Side-chain changes at a nanobody interface with a putative myelin P2 protein

The starting design was a 122-residue nanobody (VHH) that sat across a helical segment and the neighbouring strands and loops of the putative myelin P2 protein of Stichopus japonicus.

Target sequence: MAVNQYVGSWTHEKSEGLDEFLKAMGVGSIKRKMATTVNPSFRVELDGNKIVIHQKLLMKAKRTVFEFDVERTDQNPLDGKDVQVTETMDGEHWNTKCSNGVTMARSIVDGKLIVKQTFEGVTFQRTFVKAK

Starting design: QVQLQESGGGLVQAGGSLRLSCAASGNMRNSGMLGWYRQAPGKEREFVAGIALKQKIQYADSVKGRFTISRDNAKNTVYLQMNSLKPEDTAVYYCAVSWMNKYPAWKMNVYWGQGTQVTVSS

Here is the predicted structure of the unmutated complex.
């Protein structure tokens, strides 16, 4: 299954274009400066037909459970507002569509997880390496 | 409720030093990042220095080598040592803390202190 390559613990390596992305999202300069100094980590697990993501940010943990192609309600961490989210697997690419206009594309390149997020034509990228 | 109290501001001649303190109280003992910002009259509030529990210290380019941020976790206090002060460092200095809400609210928050005036005379 294509999702198996994403299973495991992932630690942040680098971010590119985050400030520009947050600016396009309308985030003020002060919150952008704080957001660029923190880096998420996460772990992906399978539970039957469900995907479980354990995410850490600013010492707080979040657990998300979803099925591919099934819309869920989640929150935008920048303003705390609800957003409708659908995850899909298109070949080897794990894509995310959000009701607020954000899209995300995940892929594995040379053993690293590349996460691209796009809003109104502005894309930023994070690179993660697999933890032991 | 979270409260931040800055102290240590004042009037100093160019070339002088000041040490700012920011004491956090309330539920912010596990905050993810503490930082200093400043705002001069008619300008936007700008980042000065920040320190995270498990991340490196960051400085604005304009203060590197002159300012030092440190944290006393036991006192839940952040310090900003400001050396070689210049008139352009004149501003209200604000302490800020950021954290995530506990799930399911999952929101990044920022709280600001009231600010402390730093005035550097030429």

Residues are numbered sequentially along each chain, not by an antibody scheme. The binder's framework residues Tyr37, Arg45 and Trp112 gathered around Ile30 in the target's helix. Its third complementarity-determining region (CDR3) reached over target residues Leu57 to Lys62 and Pro77 to Gly80, while CDR1 and CDR2 met target Thr37 and Met59. All structures and outcomes described here were computed from predicted interfaces, not measured.

The first design combined Gln58→Lys, Ser98→Asn and Met100→Phe, and predicted binding was reduced. Originally, Gln58 had touched target Thr37, Ser98 target Met34, and Met100 target Leu57, Leu58 and Lys60. A rigid ring may have fitted that patch less well than flexible methionine, but no reliable pose emerged to show it.

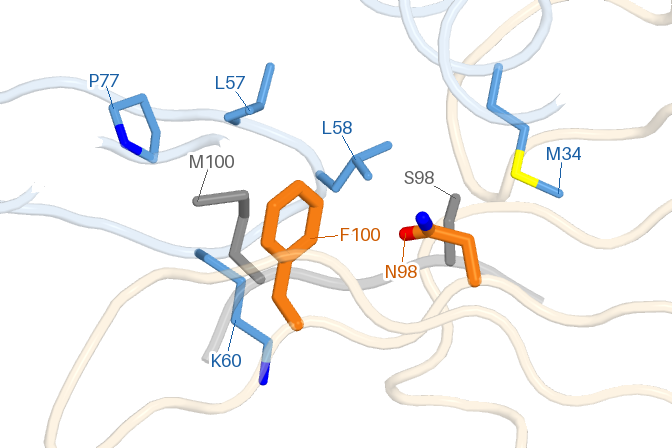
Met100→Phe and Ser98→Asn near target Met34, Leu57, Leu58 and Lys60, with old side chains gray, new ones orange and target residues blue. Here and below, any dashes link polar atoms that lie close in one sampled model; only those that persist from model to model count as bonds in the text.

Tyr103→Ala and Lys107→Leu, also made on the starting design, were predicted to be harmful. The tyrosine had rested on target Lys62, and the lysine on target Asp79 and Gly80. The variant could not be placed with confidence, though losing a positive charge beside an aspartate was one plausible cost.

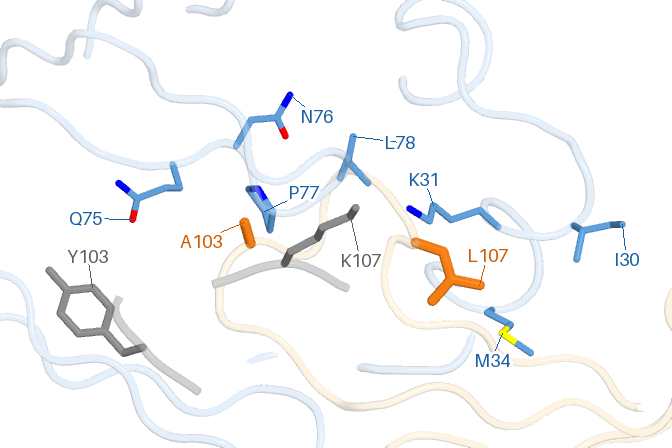
Lys107→Leu and Tyr103→Ala, with target Lys31, Met34 and Gln75 to Leu78.

With Ser98→Asp and Lys107→Arg, predicted affinity fell. Arginine preserved the positive charge formerly beside target Asp79, whereas aspartate brought a charge to a position that had faced the target's nonpolar Met34. Burying a carboxylate is generally costly, but the pose was uncertain and neither change was tested alone.

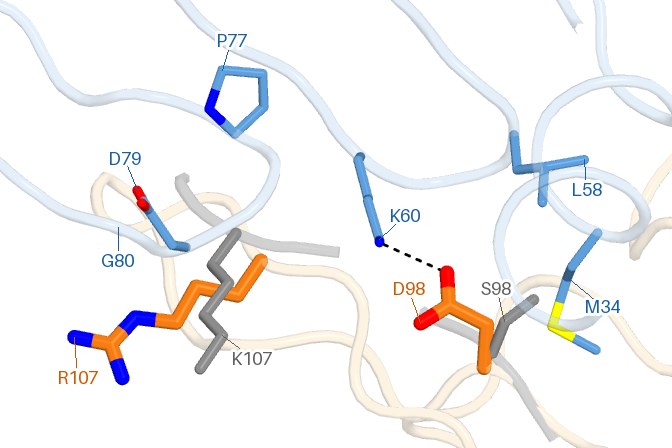
Lys107→Arg and Ser98→Asp, with target Met34, Asp79 and Gly80.

Ala52→Asp with Met108→Ile reduced predicted binding. Ala52 had made no lasting contact. Met108 had lain against target Ala35 and Leu58, its backbone hydrogen-bonded to target Lys31 and Pro77. Without a dependable model of the new complex, the cause remained open.

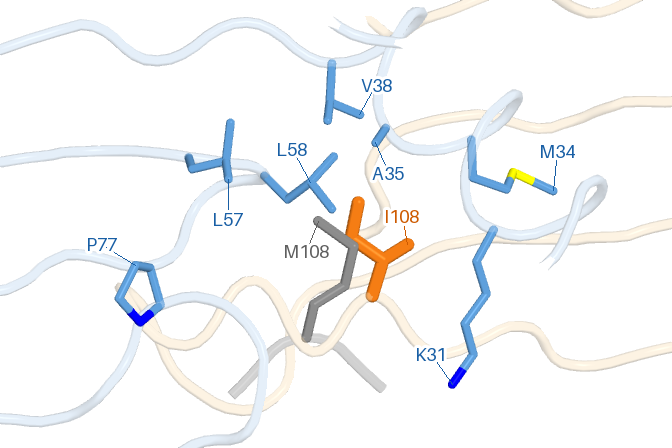
Met108→Ile among target Lys31, Ala35, Leu58 and Pro77.

The next design carried Gln55→Gly and Trp106→Val, and its predicted affinity fell. The binder's Gln55 had only grazed the target, but Trp106 had spread over target Leu57, Lys60, Ala61, Lys62 and Pro77. Valine probably could not cover the same surface, although its placement was unresolved.

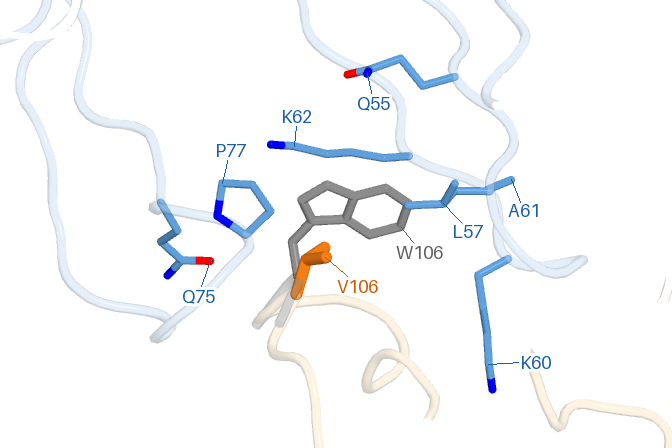
Trp106→Val, with target Leu57, Lys60, Ala61, Lys62 and Pro77.

Met33→Tyr in CDR1 and Leu53→Tyr in CDR2 greatly improved predicted binding over the starting design. Where Met33 had reached only target Thr37, Tyr33 also lay against Ile30, Lys33 and Met34 of that helix. Tyr53 kept the leucine's contact with target Met59. Elsewhere, binder Tyr37 gained hydrogen bonds to target Ser29 and the backbone of target Ile30, while binder Met108 left target Ala35. The broad ring at position 33 may have seated the helix more firmly, though the gain belonged to the pair. This became the best design so far, and both tyrosines were carried forward.

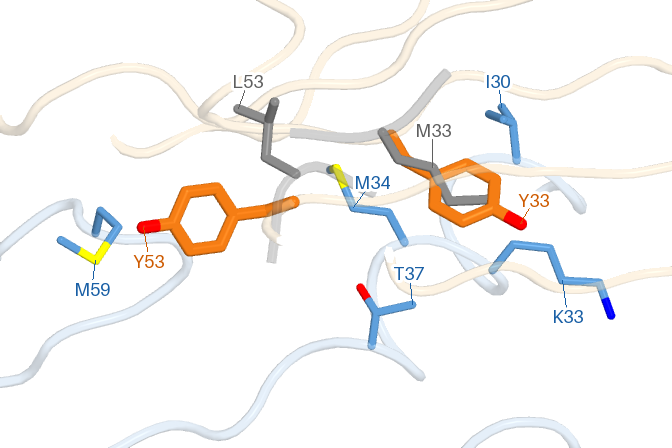
Met33→Tyr and Leu53→Tyr, with target Ile30, Lys33, Met34, Thr37 and Met59.

On that background, Tyr33→Asp and Ser98→Asn made predicted affinity fall sharply. No trustworthy pose was obtained. Both old side chains had touched target Met34, and a short, charged aspartate was presumably a poor substitute for a ring lying along the helix.

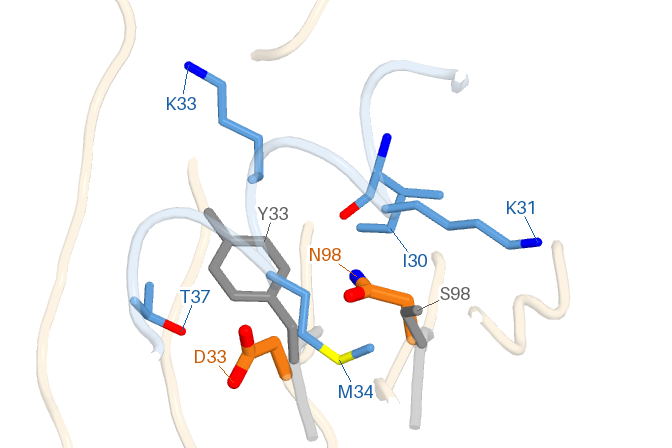
Tyr33→Asp and Ser98→Asn, with target Ile30, Lys33, Met34 and Thr37.

Tyr53→Ile, Asn101→Asp and Pro104→Ile together were predicted to be very harmful. Tyr53 had leaned on target Met59, while Asn101 and Pro104 had merely brushed target Lys60 and Gln75, respectively. Losing the aromatic ring, or proline's restraint on CDR3, might have mattered, but the new arrangement was too uncertain to tell.

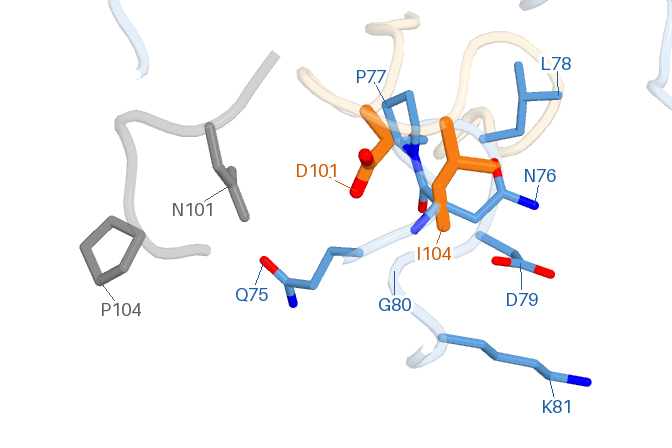
Asn101→Asp and Pro104→Ile, with the target segment from Gln75 to Lys81.

Predicted binding was greatly reduced by Tyr53→His, Ser98→Gly and Ala105→Leu.

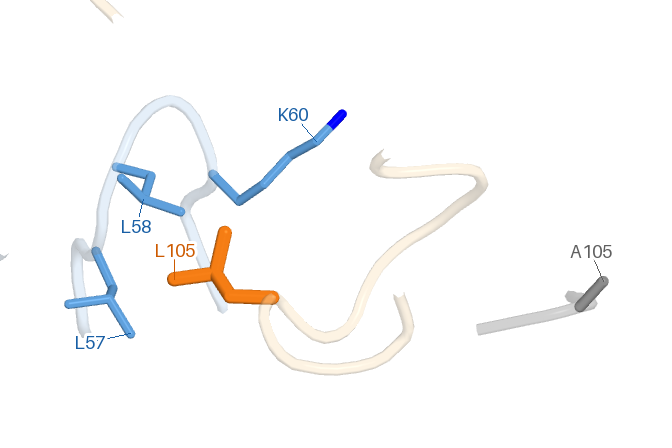
Ala105→Leu, with target Leu57, Leu58 and Lys60.

Ala52→Leu and Val110→Arg brought a steep fall in predicted affinity. In the best design so far, Ala52 touched target Thr37, and Val110 sat against target Ile30 and Lys31. Leucine may have crowded the helix, or arginine may have been repelled by the lysine; no convincing pose was available to distinguish these ideas.

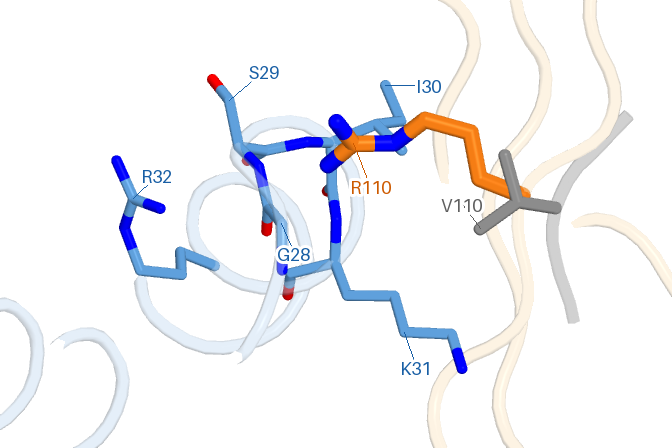
Val110→Arg, with target Ser29, Ile30, Lys31 and Arg32.

When Tyr33→Ile was paired with Tyr103→Thr, predicted binding was much reduced. Ile33 kept target Met34 and Thr37 but exchanged the target's Ile30 and Lys33 for Val38 and Leu58, and Thr103 lost the contact with target Lys62. Binder Gln58 gained hydrogen bonds to target Lys33 and Thr37, while binder Tyr37 lost its bonds to target Ser29 and Ile30. This suggested that the hold on the start of the helix was hard to replace.

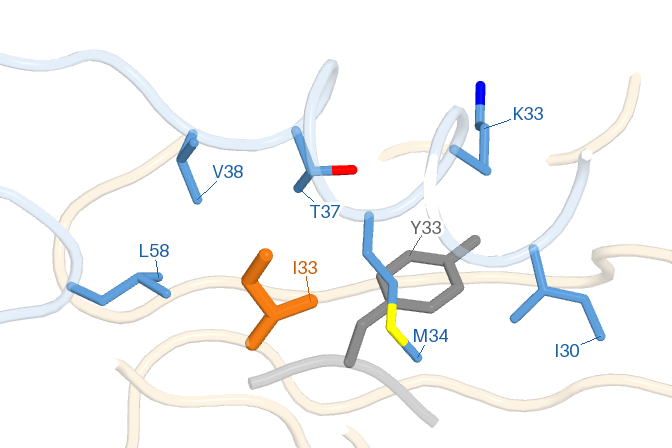
Tyr33→Ile, with target Ile30, Lys33, Met34, Thr37, Val38 and Leu58.

With Met108→Ile and Val110→Glu, predicted affinity rose. The contacts did not explain why. Like methionine, Ile108 lay against target Lys31 and Met34, with backbone hydrogen bonds to target Lys31 and Pro77, and Glu110 retained valine's contacts with target Ile30 and Lys31. A negative charge near that lysine may have helped, although no salt bridge was seen. Met108→Ile had earlier accompanied Ala52→Asp in a loss, so that result had not ruled isoleucine out. Both changes entered the best design so far.

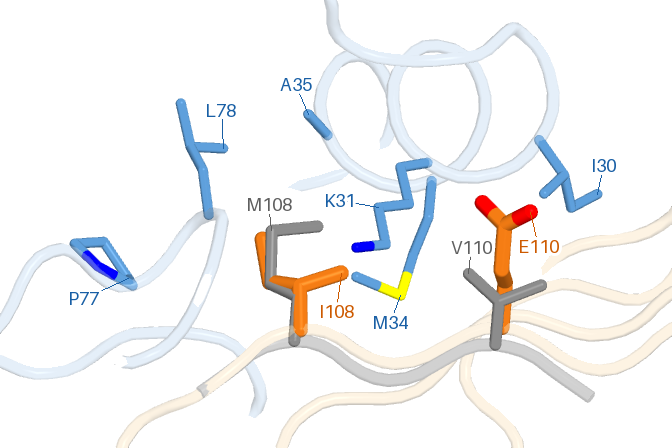
Met108→Ile and Val110→Glu, with target Ile30, Lys31, Met34 and Pro77.

Tyr103→Ser, Ile108→Pro and Glu110→Leu were predicted to be strongly harmful. The complex could not be modelled reliably, but proline lacks an amide hydrogen and restricts the main chain, so it may have disrupted the backbone bonding at position 108. The design also gave up the ring beside target Lys62 and the negative charge near target Lys31.

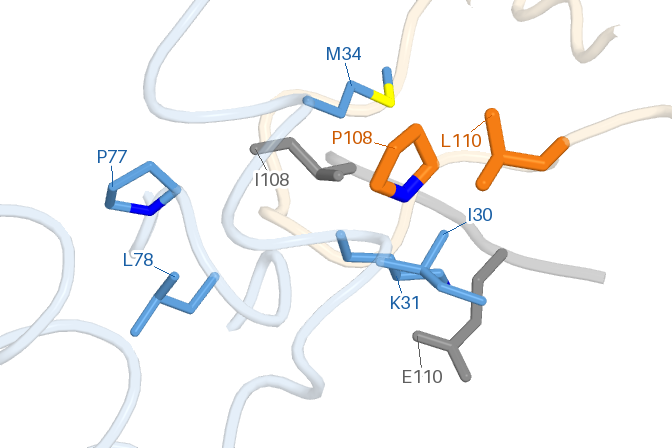
Ile108→Pro and Glu110→Leu, with target Ile30, Lys31, Met34 and Pro77.

Ser98→Val, Tyr103→Val and Tyr111→Asp improved predicted binding. Val98 touched target Ile30 and Met34 as serine had, Val103 stayed on target Lys62, and position 111 had no steady contact before or after. The backbone of binder Asn30 gained a hydrogen bond to target Lys60, and binder Met100 and Ile108 picked up target Lys60 and Leu58, respectively. Binder Ala52, Ala96 and Trp106 lost their respective contacts with target Thr37, Ile30 and Leu57. Valine plausibly suited the nonpolar surroundings of position 98, where asparagine, aspartate and glycine had all appeared in poorer designs, but its effect was not isolated. All three changes were kept.

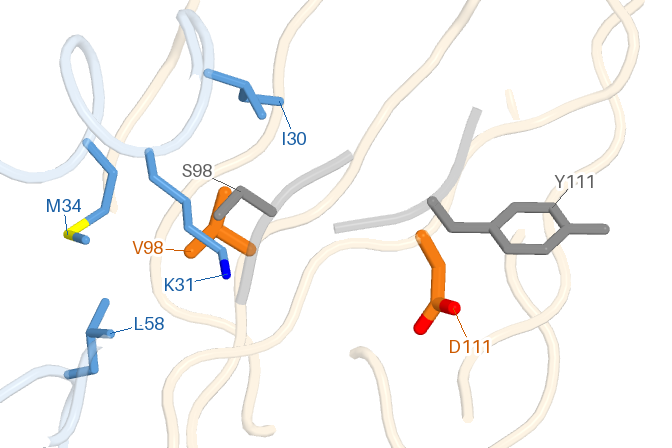
Ser98→Val and Tyr111→Asp, with target Ile30, Lys31, Met34 and Leu58.

After Gly32→Arg and Asn101→Asp, predicted affinity fell. Both old residues had only skimmed the target. Arg32 now lay against target Met34 and Leu58 and hydrogen-bonded to the latter's backbone, while the backbone of Asp101 bonded to target Lys60. However, binder Asn30 lost its bond to that lysine, Tyr33 left target Thr37, and Met100 left target Leu57. The new contacts apparently came at the expense of existing ones.

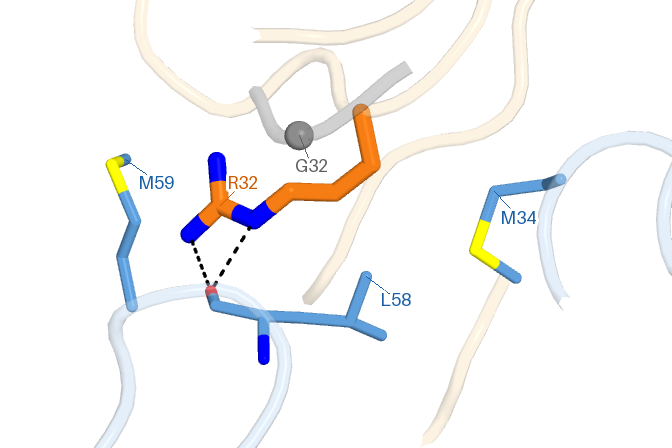
Gly32→Arg, with target Met34, Leu58 and Met59.

The best design overall therefore carried Met33→Tyr, Leu53→Tyr, Ser98→Val, Tyr103→Val, Met108→Ile, Val110→Glu and Tyr111→Asp. Its interface was modelled with confidence, and its predicted binding was greatly improved over the start.

Final design: QVQLQESGGGLVQAGGSLRLSCAASGNMRNSGYLGWYRQAPGKEREFVAGIAYKQKIQYADSVKGRFTISRDNAKNTVYLQMNSLKPEDTAVYYCAVVWMNKVPAWKINEDWGQGTQVTVSS

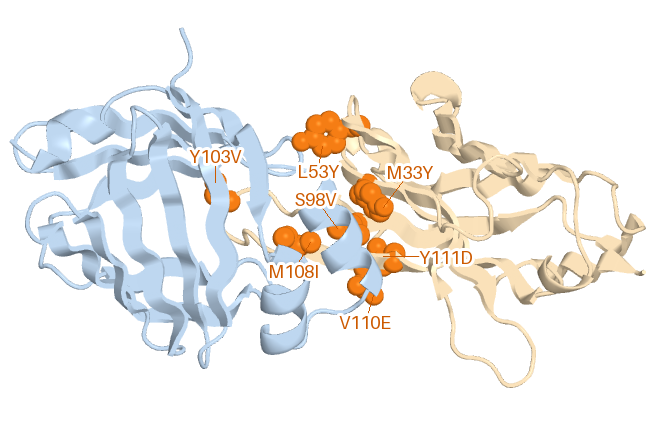
The whole final complex, with the target pale blue, the binder pale orange and side chains that differ from the start as orange spheres.

Because changes always came in groups, preferences at single positions remain inferences. The predictions favored a binder that enclosed the target's Ile30 and Met34 with aromatic and nonpolar side chains: Tyr33, Val98, Ile108 and the framework's Tyr37 and Trp112. Hydrogen bonds from binder Tyr37 and the backbones of positions 30 and 108 accompanied this core. Around it, they favored Tyr53 on target Met59, Met100 and a broad Trp106 over the target's Leu57 to Lys62, and Val103 on target Lys62, with acidic Glu110 near target Lys31 and basic Lys107 near target Asp79. They disfavored designs that removed the rings at binder positions 33 or 106, replaced Tyr53, put asparagine, aspartate or glycine at 98, placed proline at 108, or introduced arginine at 32 or 110.